# Fitting a nanobody to a bacterial ankyrin repeat protein

A tryptophan on one of the target's strands was the landmark of this site, with two histidines and several charged residues around it. The target was a bacterial ankyrin repeat domain-containing protein, and the binder was a nanobody. Every structure and outcome described here was predicted by computation, and none was measured.

Target sequence: MNDKPERLGPELVEAFVGSAHGDLEAVRELLAAEPVLANAAWDWGGGDWETALGAAAHMGRRDIAELLLDRGARLDIFAAAMLGEVEIVRALLAAFPGMQDARGPHGIPLVEHARKGGEQARQVLEFVKGGADRVEAGGHA

Starting nanobody: QVQLQESGGGLVQPGGSLRLSCAASGSISSFYVMGWYRQPPGKQREWVATIDSSGSTFYADSVKGRFAISRDNAKNTVYLQMNDLKPEDTAVYYCNALKKFSKSWGQGTQVTVSS

Modelled complex:
């Protein structure tokens, strides 16, 4: 007998993460029906992991990202960058400089998440571009 | 329900080139993300390249500078131009496309790089 709760169905998780790329109403409806989806992750193949928040972030969908966060999605640096959370991004890069070079879902880099955030993410975009250039050029060892 | 079909695979010598095509049965202009993945013999499927709806492209480090992803919305086709092929590029290559409620995968096309 299995002493753990049942796992979310894989087809449901895939559909939810897929919908978070641009379908706010589907995300809202699925979260209402199954709140634990807020932190579900899907491997599209070869370690291309994505949460719904990750999908919303690289698509620049602030509306979907904010809904997910309101429902308990765990923030990461990629979503923070898109959302324009400059102090969060600054603190994470100060503590973990290697995250500058990390790739989000589909290989999309940190700087592109900030770019997708538009004007609200401009401070993050400039910080990530400036800091990345300085660290790279300094021959950090 | 959109169907994807890869083509253009084959046997090629190291240093050679191939162009893979991924033809969709419907319009690709509404897809969020399209990409190529590959599964080398005995290994898990791995990400190769991505093209988004704005035309921005991204590549795995192992193929950057050698591979180029592109799309032709009028022909509903995504391409992967593979140059300077190496034996480690040997794999079944799959295209995919992400639309509103699901991701569609093709059946795959074999690429073999061998002398």
């Amino acid at each position: 007998m299995n002493d753990k709760p049942e796992r979310l169905g894989p087809e449901l998780v895939e559909a939810f993460v897929g919908s978070a790329h641009g379908d706010l109403e589907a995300v809202r409806e699925l979260l209402a029906a199954e709140p634990v989806l807020a932190n579900a992750a899907w491997d599209w193949g070869g370690g291309d992991w994505e949460t719904a928040l990750g999908a919303a972030a690289h698509m620049g969908r602030r509306d979907i990202a904010e809904l997910l966060l309101d429902r308990g999605a765990r923030l990461d640096i990629f979503a923070a960058a898109m959302l324009g959370e400059v102090e969060i991004v600054r603190a994470l890069l100060a503590a973990f400089p290697g995250m500058q070079d990390a790739r989000g879902p589909h290989g999309i880099p940190l700087v592109e998440h900030a770019r997708k955030g538009g004007e609200q993410a401009r401070q993050v975009l400039e910080f990530v571009k400036g800091g990345a250039d300085r660290v790279e050029a300094g021959g950090h060892a | 329900q959109v169907q994807l079909q890869e083509s253009g695979g084959g046997l090629v010598q190291p240093g050679g080139s191939l162009r893979l095509s991924c033809a969709a049965s419907g319009s690709i202009s509404s897809f969020y993300v399209m990409g190529w993945y590959r599964q080398p013999p005995g290994k898990q499927r791995e990400w190769v390249a991505t093209i988004d709806s704005s035309g921005s492209t991204f590549y795995a480090d192992s193929v950057k500078g050698r591979f180029a992803i592109s799309r032709d919305n009028a022909k509903n086709t995504v391409y992967l131009q593979m140059n300077d092929l190496k034996p480690e590029d040997t794999a079944v290559y799959y295209c995919n496309a992400l639309k509103k409620f699901s991701k569609s995968w093709g059946q795959g096309t074999q690429v073999t790089v061998s002398s």

Numbering runs sequentially along each chain, with no antibody scheme. The tryptophan was the target's W44, and the histidines were its H21 and H106. Each trial edited the nanobody and was compared with the best version up to that point, called the working design.

## Trial 1: Y32->Q

Y32->Q, in CDR1, gave a predicted loss. The tyrosine had rested against the target's H21, G22 and M59, whereas the glutamine variant could not be docked with confidence. A flexible amide was probably a poor substitute for a flat ring on this patch, and Y32 stayed.

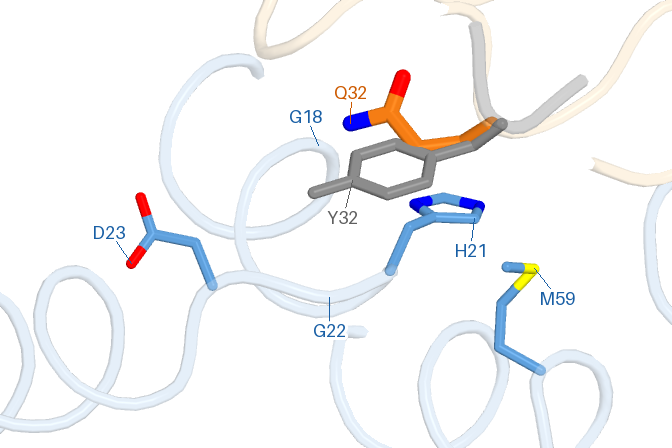
Y32->Q beside target H21, G22 and M59, with the old side chain in gray, the new one in orange and target residues in blue. Only one of the repeated predictions is pictured each time, with dashes for its possible hydrogen bonds; a bond that most other predictions lack is treated as absent in the text.

## Trial 2: F101->Y

The CDR3 edit F101->Y left the prediction essentially unchanged. Phenylalanine had leaned on the target's D23, and tyrosine leaned on its A26 instead. Trading one contact for another apparently offered no advantage, so the edit was not kept.

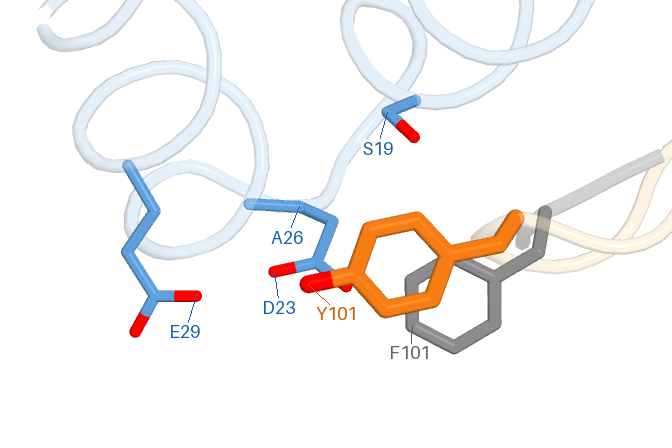
F101->Y near target D23 and A26.

## Trial 3: F58->G, L98->Q

Pairing F58->G in CDR2 with L98->Q in CDR3 produced a predicted loss. F58 had covered the target's I108, P109 and E112, while L98 had touched its H21 and W44. The variant had no reliable binding pose. Stripping hydrophobic surface from two places was a plausible cause, though the blame could not be divided. Both edits were dropped.

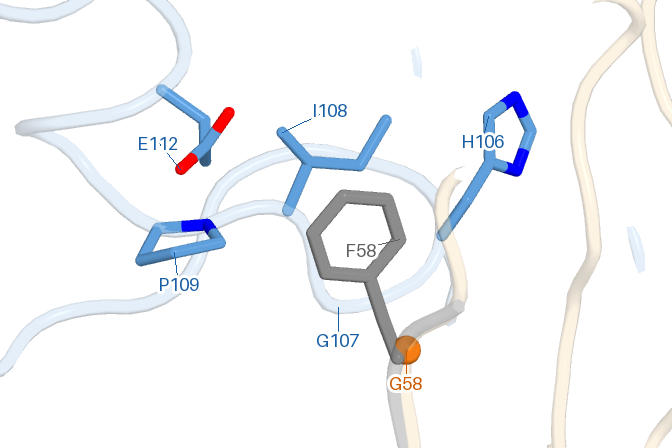
F58->G near target I108, P109 and E112, with the variant overlaid on the earlier design's pose.

## Trial 4: K103->Q

With K103->Q in CDR3, the prediction stayed about level. Both side chains lay against the target's W44, which suggested that this contact did not need the lysine's charge. The working design retained K103.

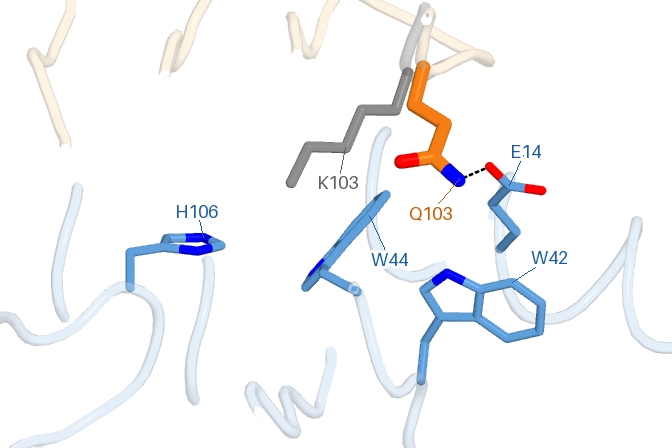
K103->Q beside target W44 and E14.

## Trial 5: V33->W

V33->W, in CDR1, brought a predicted gain and was adopted. Valine had reached only the target's H106. Tryptophan kept that contact, packed against W44, and hydrogen-bonded to both H21 and H106. The binder's L98 also picked up the target's G18. The large indole, with its polar NH, seemed to bridge target residues that valine was too short to span.

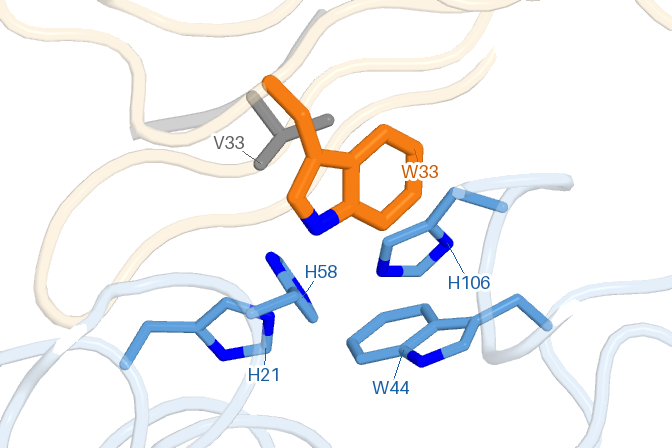
V33->W among target H21, W44 and H106.

## Trial 6: S54->K, L98->Y, F101->S

S54->K in CDR2, together with L98->Y and F101->S in CDR3, caused a large predicted loss. S54 had grazed the target's K116, L98 had sat against G18, H21 and W44, and F101 had been touching A26. No trustworthy pose emerged for the variant. A lysine facing K116 could have been repelled, and tyrosine might have crowded position 98, but neither idea was tested alone. The set was discarded.

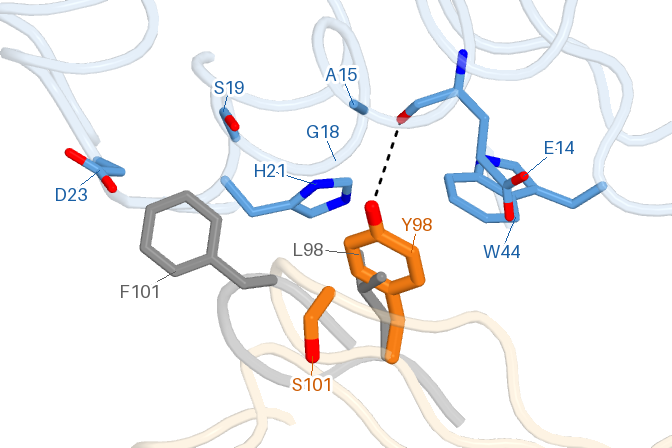
L98->Y and F101->S near target G18, H21, D23 and W44.

## Trial 7: F101->Q, K103->Y

A predicted gain followed the CDR3 pair F101->Q and K103->Y. Q101 gave up phenylalanine's contact with the target's A26 and instead touched and hydrogen-bonded to S19. Y103 stayed against the target's W44 but lacked the lysine's contact with E14. Either the new hydrogen bond or the aromatic pairing could have helped, and both edits entered the working design.

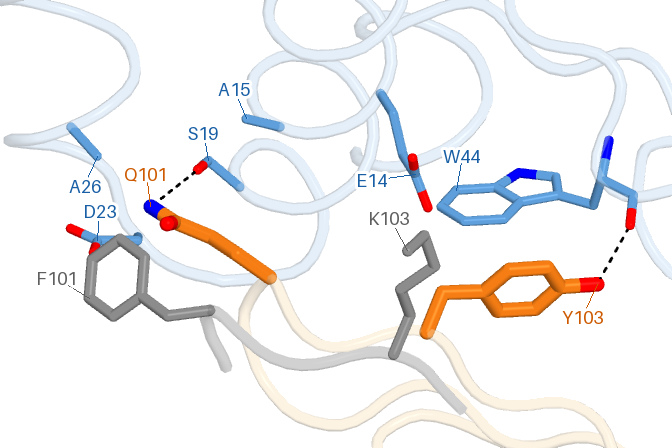
F101->Q and K103->Y near target E14, S19, A26 and W44.

## Trial 8: Y32->N, Y103->Q

Combining Y32->N with Y103->Q led to a predicted loss. Asparagine still met the target's H21 and M59 but no longer reached G22, and glutamine remained against W44. The partners barely changed, so the smaller surface of amides compared with rings may have mattered. Both tyrosines stayed.

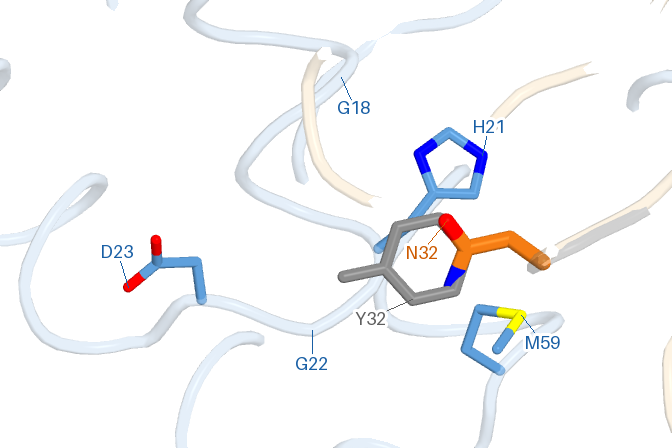
Y32->N beside target H21, G22 and M59.

## Trial 9: F58->Y, L98->D, S102->P

F58->Y, L98->D and S102->P together yielded a predicted gain, and all were carried forward. Y58 added the target's G107 to the existing contacts with I108, P109 and E112. D98 only skimmed G18, H21 and W44, where leucine had packed. In CDR3, P102 settled against the target's E14, whereas serine had lacked a steady partner.

Elsewhere, the binder's W33 packed on the target's H21, its Y37 met W44, and its N96 hydrogen-bonded to the W44 backbone. The binder's D52 lost a salt bridge to the target's K116, and Q101 left S19. Proline may have stiffened CDR3 in a useful shape, but no single edit could claim the result.

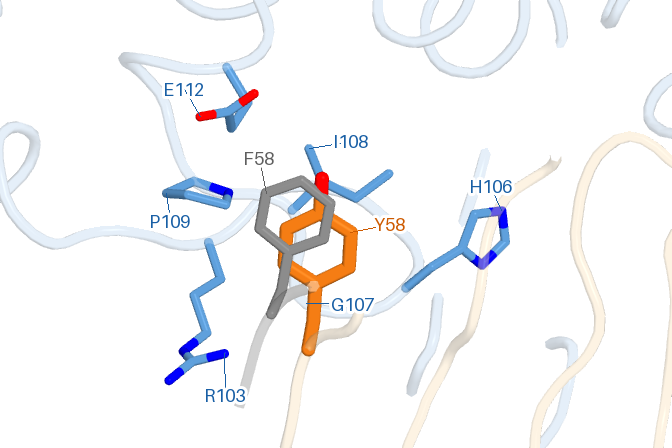
F58->Y against target G107, I108, P109 and E112.

## Trial 10: Y32->F, Y58->W, P102->Y

The aromatic trio Y32->F, Y58->W and P102->Y resulted in a large predicted loss. F32 held the target's M59 but let go of H21 and G22. W58 kept P109 and E112 while losing G107 and I108. Y102 found no lasting partner in place of E14, and the binder's Y103 lost a contact with the target's E11. Fit evidently mattered more than aromatic character, and none of the edits survived.

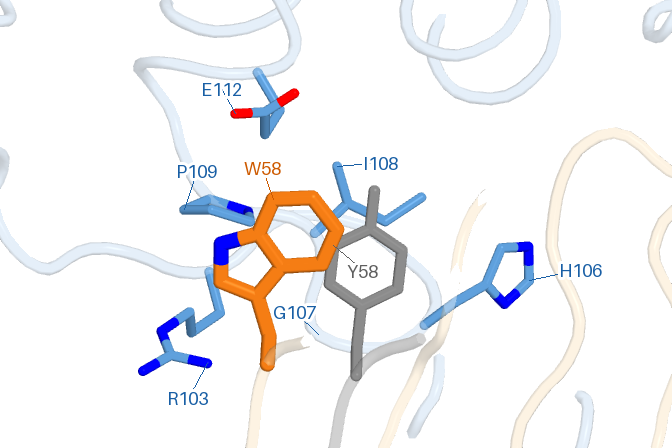
Y58->W near target G107, I108, P109 and E112.

## Trial 11: D52->M, S54->D, Q101->S

D52->M and S54->D in CDR2, with Q101->S in CDR3, delivered a predicted gain. Neither D52 nor S54 had been in steady contact with the target. Now M52 packed against its I108, and D54 formed a salt bridge with its K116. Position 101 only brushed the target's E14 before and after, and the binder's T50 lost its hydrogen bond to the H106 backbone. The hydrophobic match and the charge pair were the likeliest contributors, and all three edits were kept.

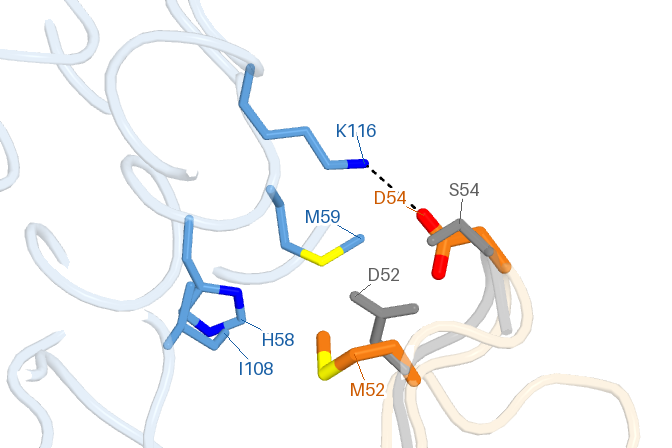
D52->M and S54->D near target I108 and K116.

## Trial 12: M52->L, D98->L, P102->G

A large predicted loss came from M52->L, D98->L and P102->G. Leucine 52 still touched the target's I108, and leucine 98 packed on G18 and H21, but glycine gave up proline's hold on E11 and E14. The binder's K100 lost a salt bridge to the target's E14, and Y103 moved off P10 and E11 onto E14. This pattern suggested a loosened CDR3, although glycine was not tested separately. The edits were rejected.

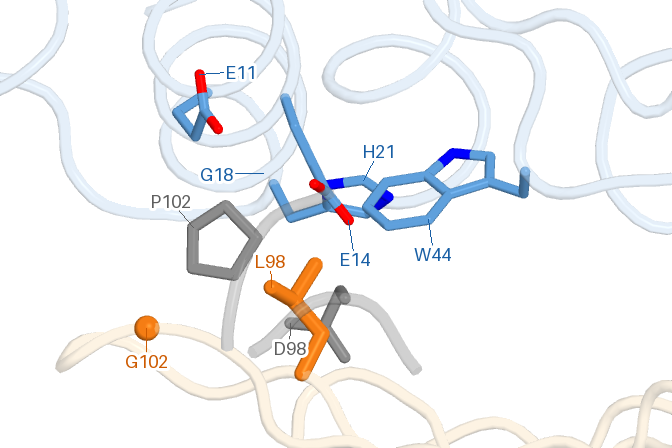
D98->L and P102->G near target E11, E14, G18 and H21.

## Trial 13: A97->Y

On its own, A97->Y in CDR3 gave a large predicted loss. Both residues made only glancing contact with the target's W44. The binder's T50 regained its bond to the target's H106 backbone, but K100 lost its salt bridge with E14. Direct contacts explained little, and the bulky ring may have distorted the base of the loop. A97 remained.

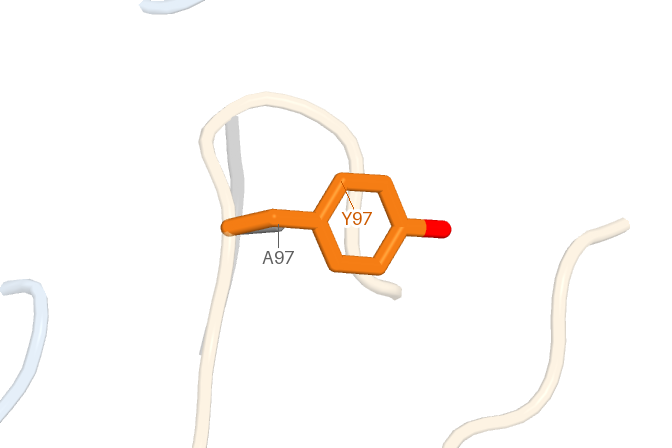
A97->Y, with no target residue close enough to be drawn.

## Trial 14: Y32->H

Y32->H earned a predicted gain and joined the working design. Histidine packed against the target's H21 and M59 without tyrosine's contact to G22, so the contacts alone did not account for the result. A compact, polar ring may simply have fitted better, while preserving the flat face that glutamine and asparagine lacked.

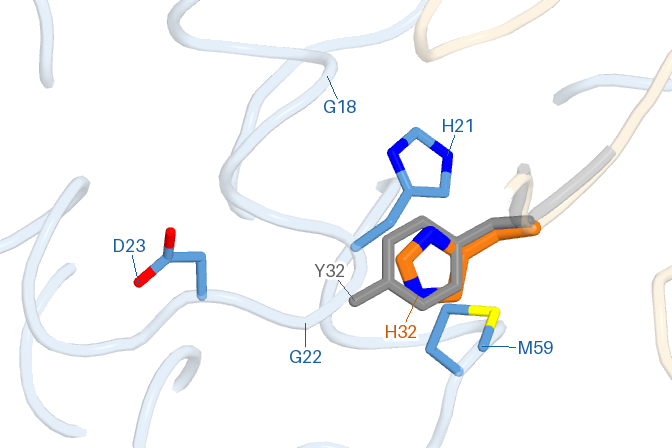
Y32->H beside target H21, G22 and M59.

## Trial 15: P102->F

The outcome of P102->F was a predicted loss, so proline stayed. Phenylalanine kept the target's E11 and E14 and also reached P10 and W42. The binder's T50 recovered its bond to the target's H106 backbone, while the framework residue W47 left D48. Wider contact did not pay, perhaps because proline's restraint on the backbone was worth more.

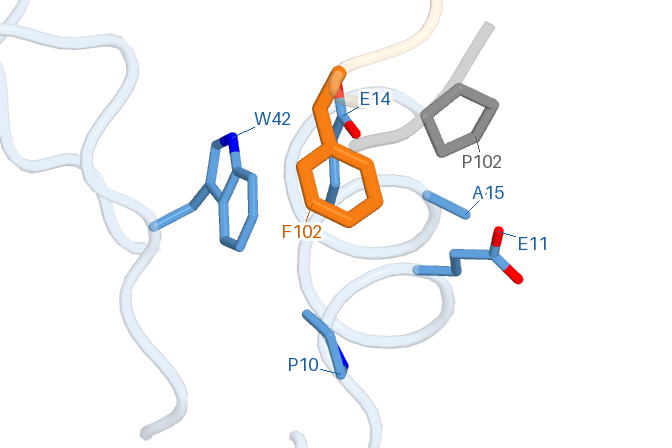
P102->F near target P10, E11, E14 and W42.

## Trial 16: Y59->T

Y59->T, in CDR2, registered a predicted loss and was set aside. The backbone hydrogen bond from position 59 to the target's R103 survived. However, the binder's W47 shifted from the target's D48 to R103, and P102 came away from E11 and E14, even as T50 regained the H106 backbone. The tyrosine ring may have helped indirectly by steadying the nanobody's binding face.

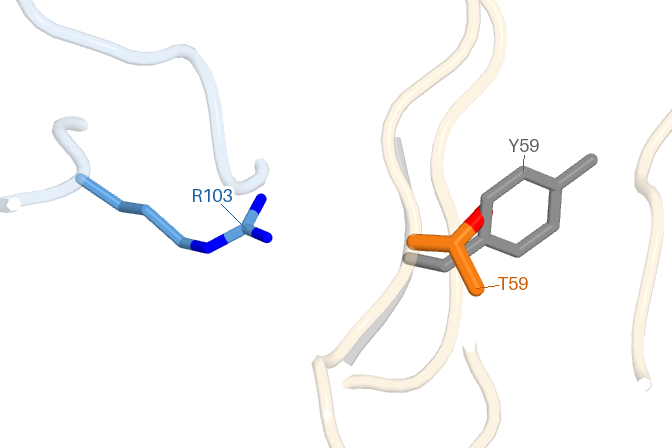
Y59->T beside target R103.

## Trial 17: H32->Y, P102->G, Y103->R

Making H32->Y, P102->G and Y103->R at once ended in a predicted loss. Y32 restored the contact with the target's G22, but G102 left E11 and scarcely met E14. Arginine retained tyrosine's packing on the target's P10, E11 and W42, without its backbone hydrogen bond to E14. The binder's K100 also lost its salt bridge to E14, and Y37 stopped packing on the target's D48. Extra positive charge near the glutamates did not rescue the combination, which was dropped.

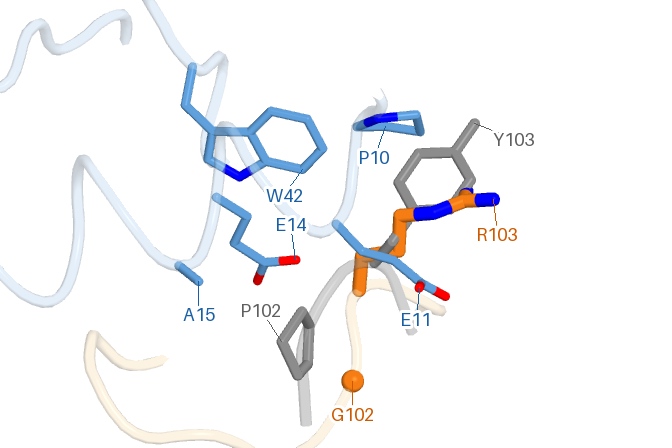
Y103->R and P102->G near target P10, E11, E14 and W42.

## Trial 18: H32->N, Y58->G, Y59->N

H32->N, Y58->G and Y59->N added up to a large predicted loss, leaving the working design as it was. H32 had touched the target's H21 and M59, Y58 had covered G107, I108 and P109, and the Y59 backbone had bonded to R103. The variant could not be placed reliably on the target, plausibly because rings in both CDR1 and CDR2 had gone.

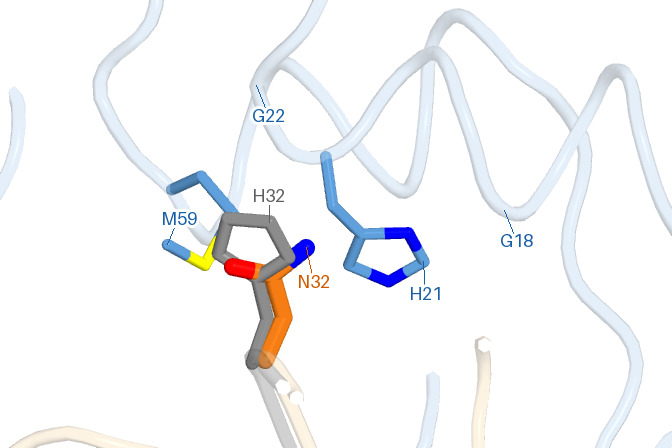
H32->N near target H21, G22 and M59, with the variant overlaid on the earlier design's pose.

## The best design and what this target wants

The best design came from trial 14. It showed a large predicted gain over the start and had a confidently modelled interface. Its net edits were Y32->H, V33->W, D52->M, S54->D, F58->Y, L98->D, F101->S, S102->P and K103->Y.

Final nanobody: QVQLQESGGGLVQPGGSLRLSCAASGSISSFHWMGWYRQPPGKQREWVATIMSDGSTYYADSVKGRFAISRDNAKNTVYLQMNDLKPEDTAVYYCNADKKSPYSWGQGTQVTVSS

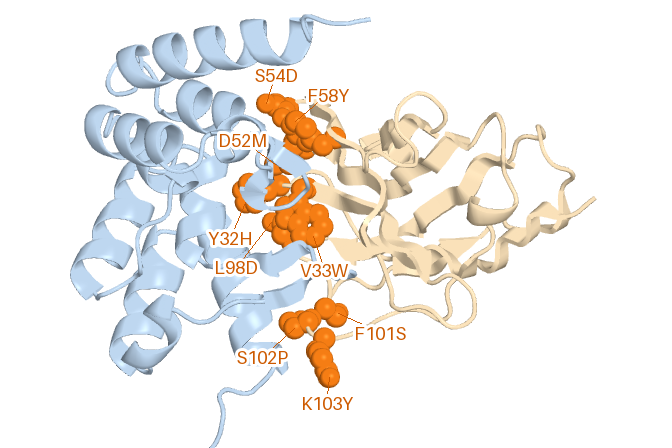
The whole final complex, with the target in pale blue, the binder in pale orange and side chains that differ from the start as orange spheres.

The predictions most clearly favored two CDR1 residues, each supported by a single edit: tryptophan at 33 to span the target's H21, W44 and H106, and histidine at 32 against its H21 and M59.

In CDR2, they favored tyrosine at 58 over the target's G107 to P109, hydrophobic methionine at 52 against I108, and acidic D54 opposite K116, although these arrived in combinations. Tyrosine was preferred to threonine at 59. Untested framework residues completed the modelled interface: Y37 and W47 at the target's D48, D61 paired with its R103, and W105 on its W44.

In CDR3, the predictions favored a small A97, a rigid P102 and an aromatic Y103, with K100 paired to the target's E14 and N96 bonded to its W44 backbone. Positions 98 and 101 did not need hydrophobic side chains. The single edits to avoid were glutamine at 32, tyrosine at 97, phenylalanine at 102 and threonine at 59, and every combination with glycine at 58 or 102 also gave a predicted loss.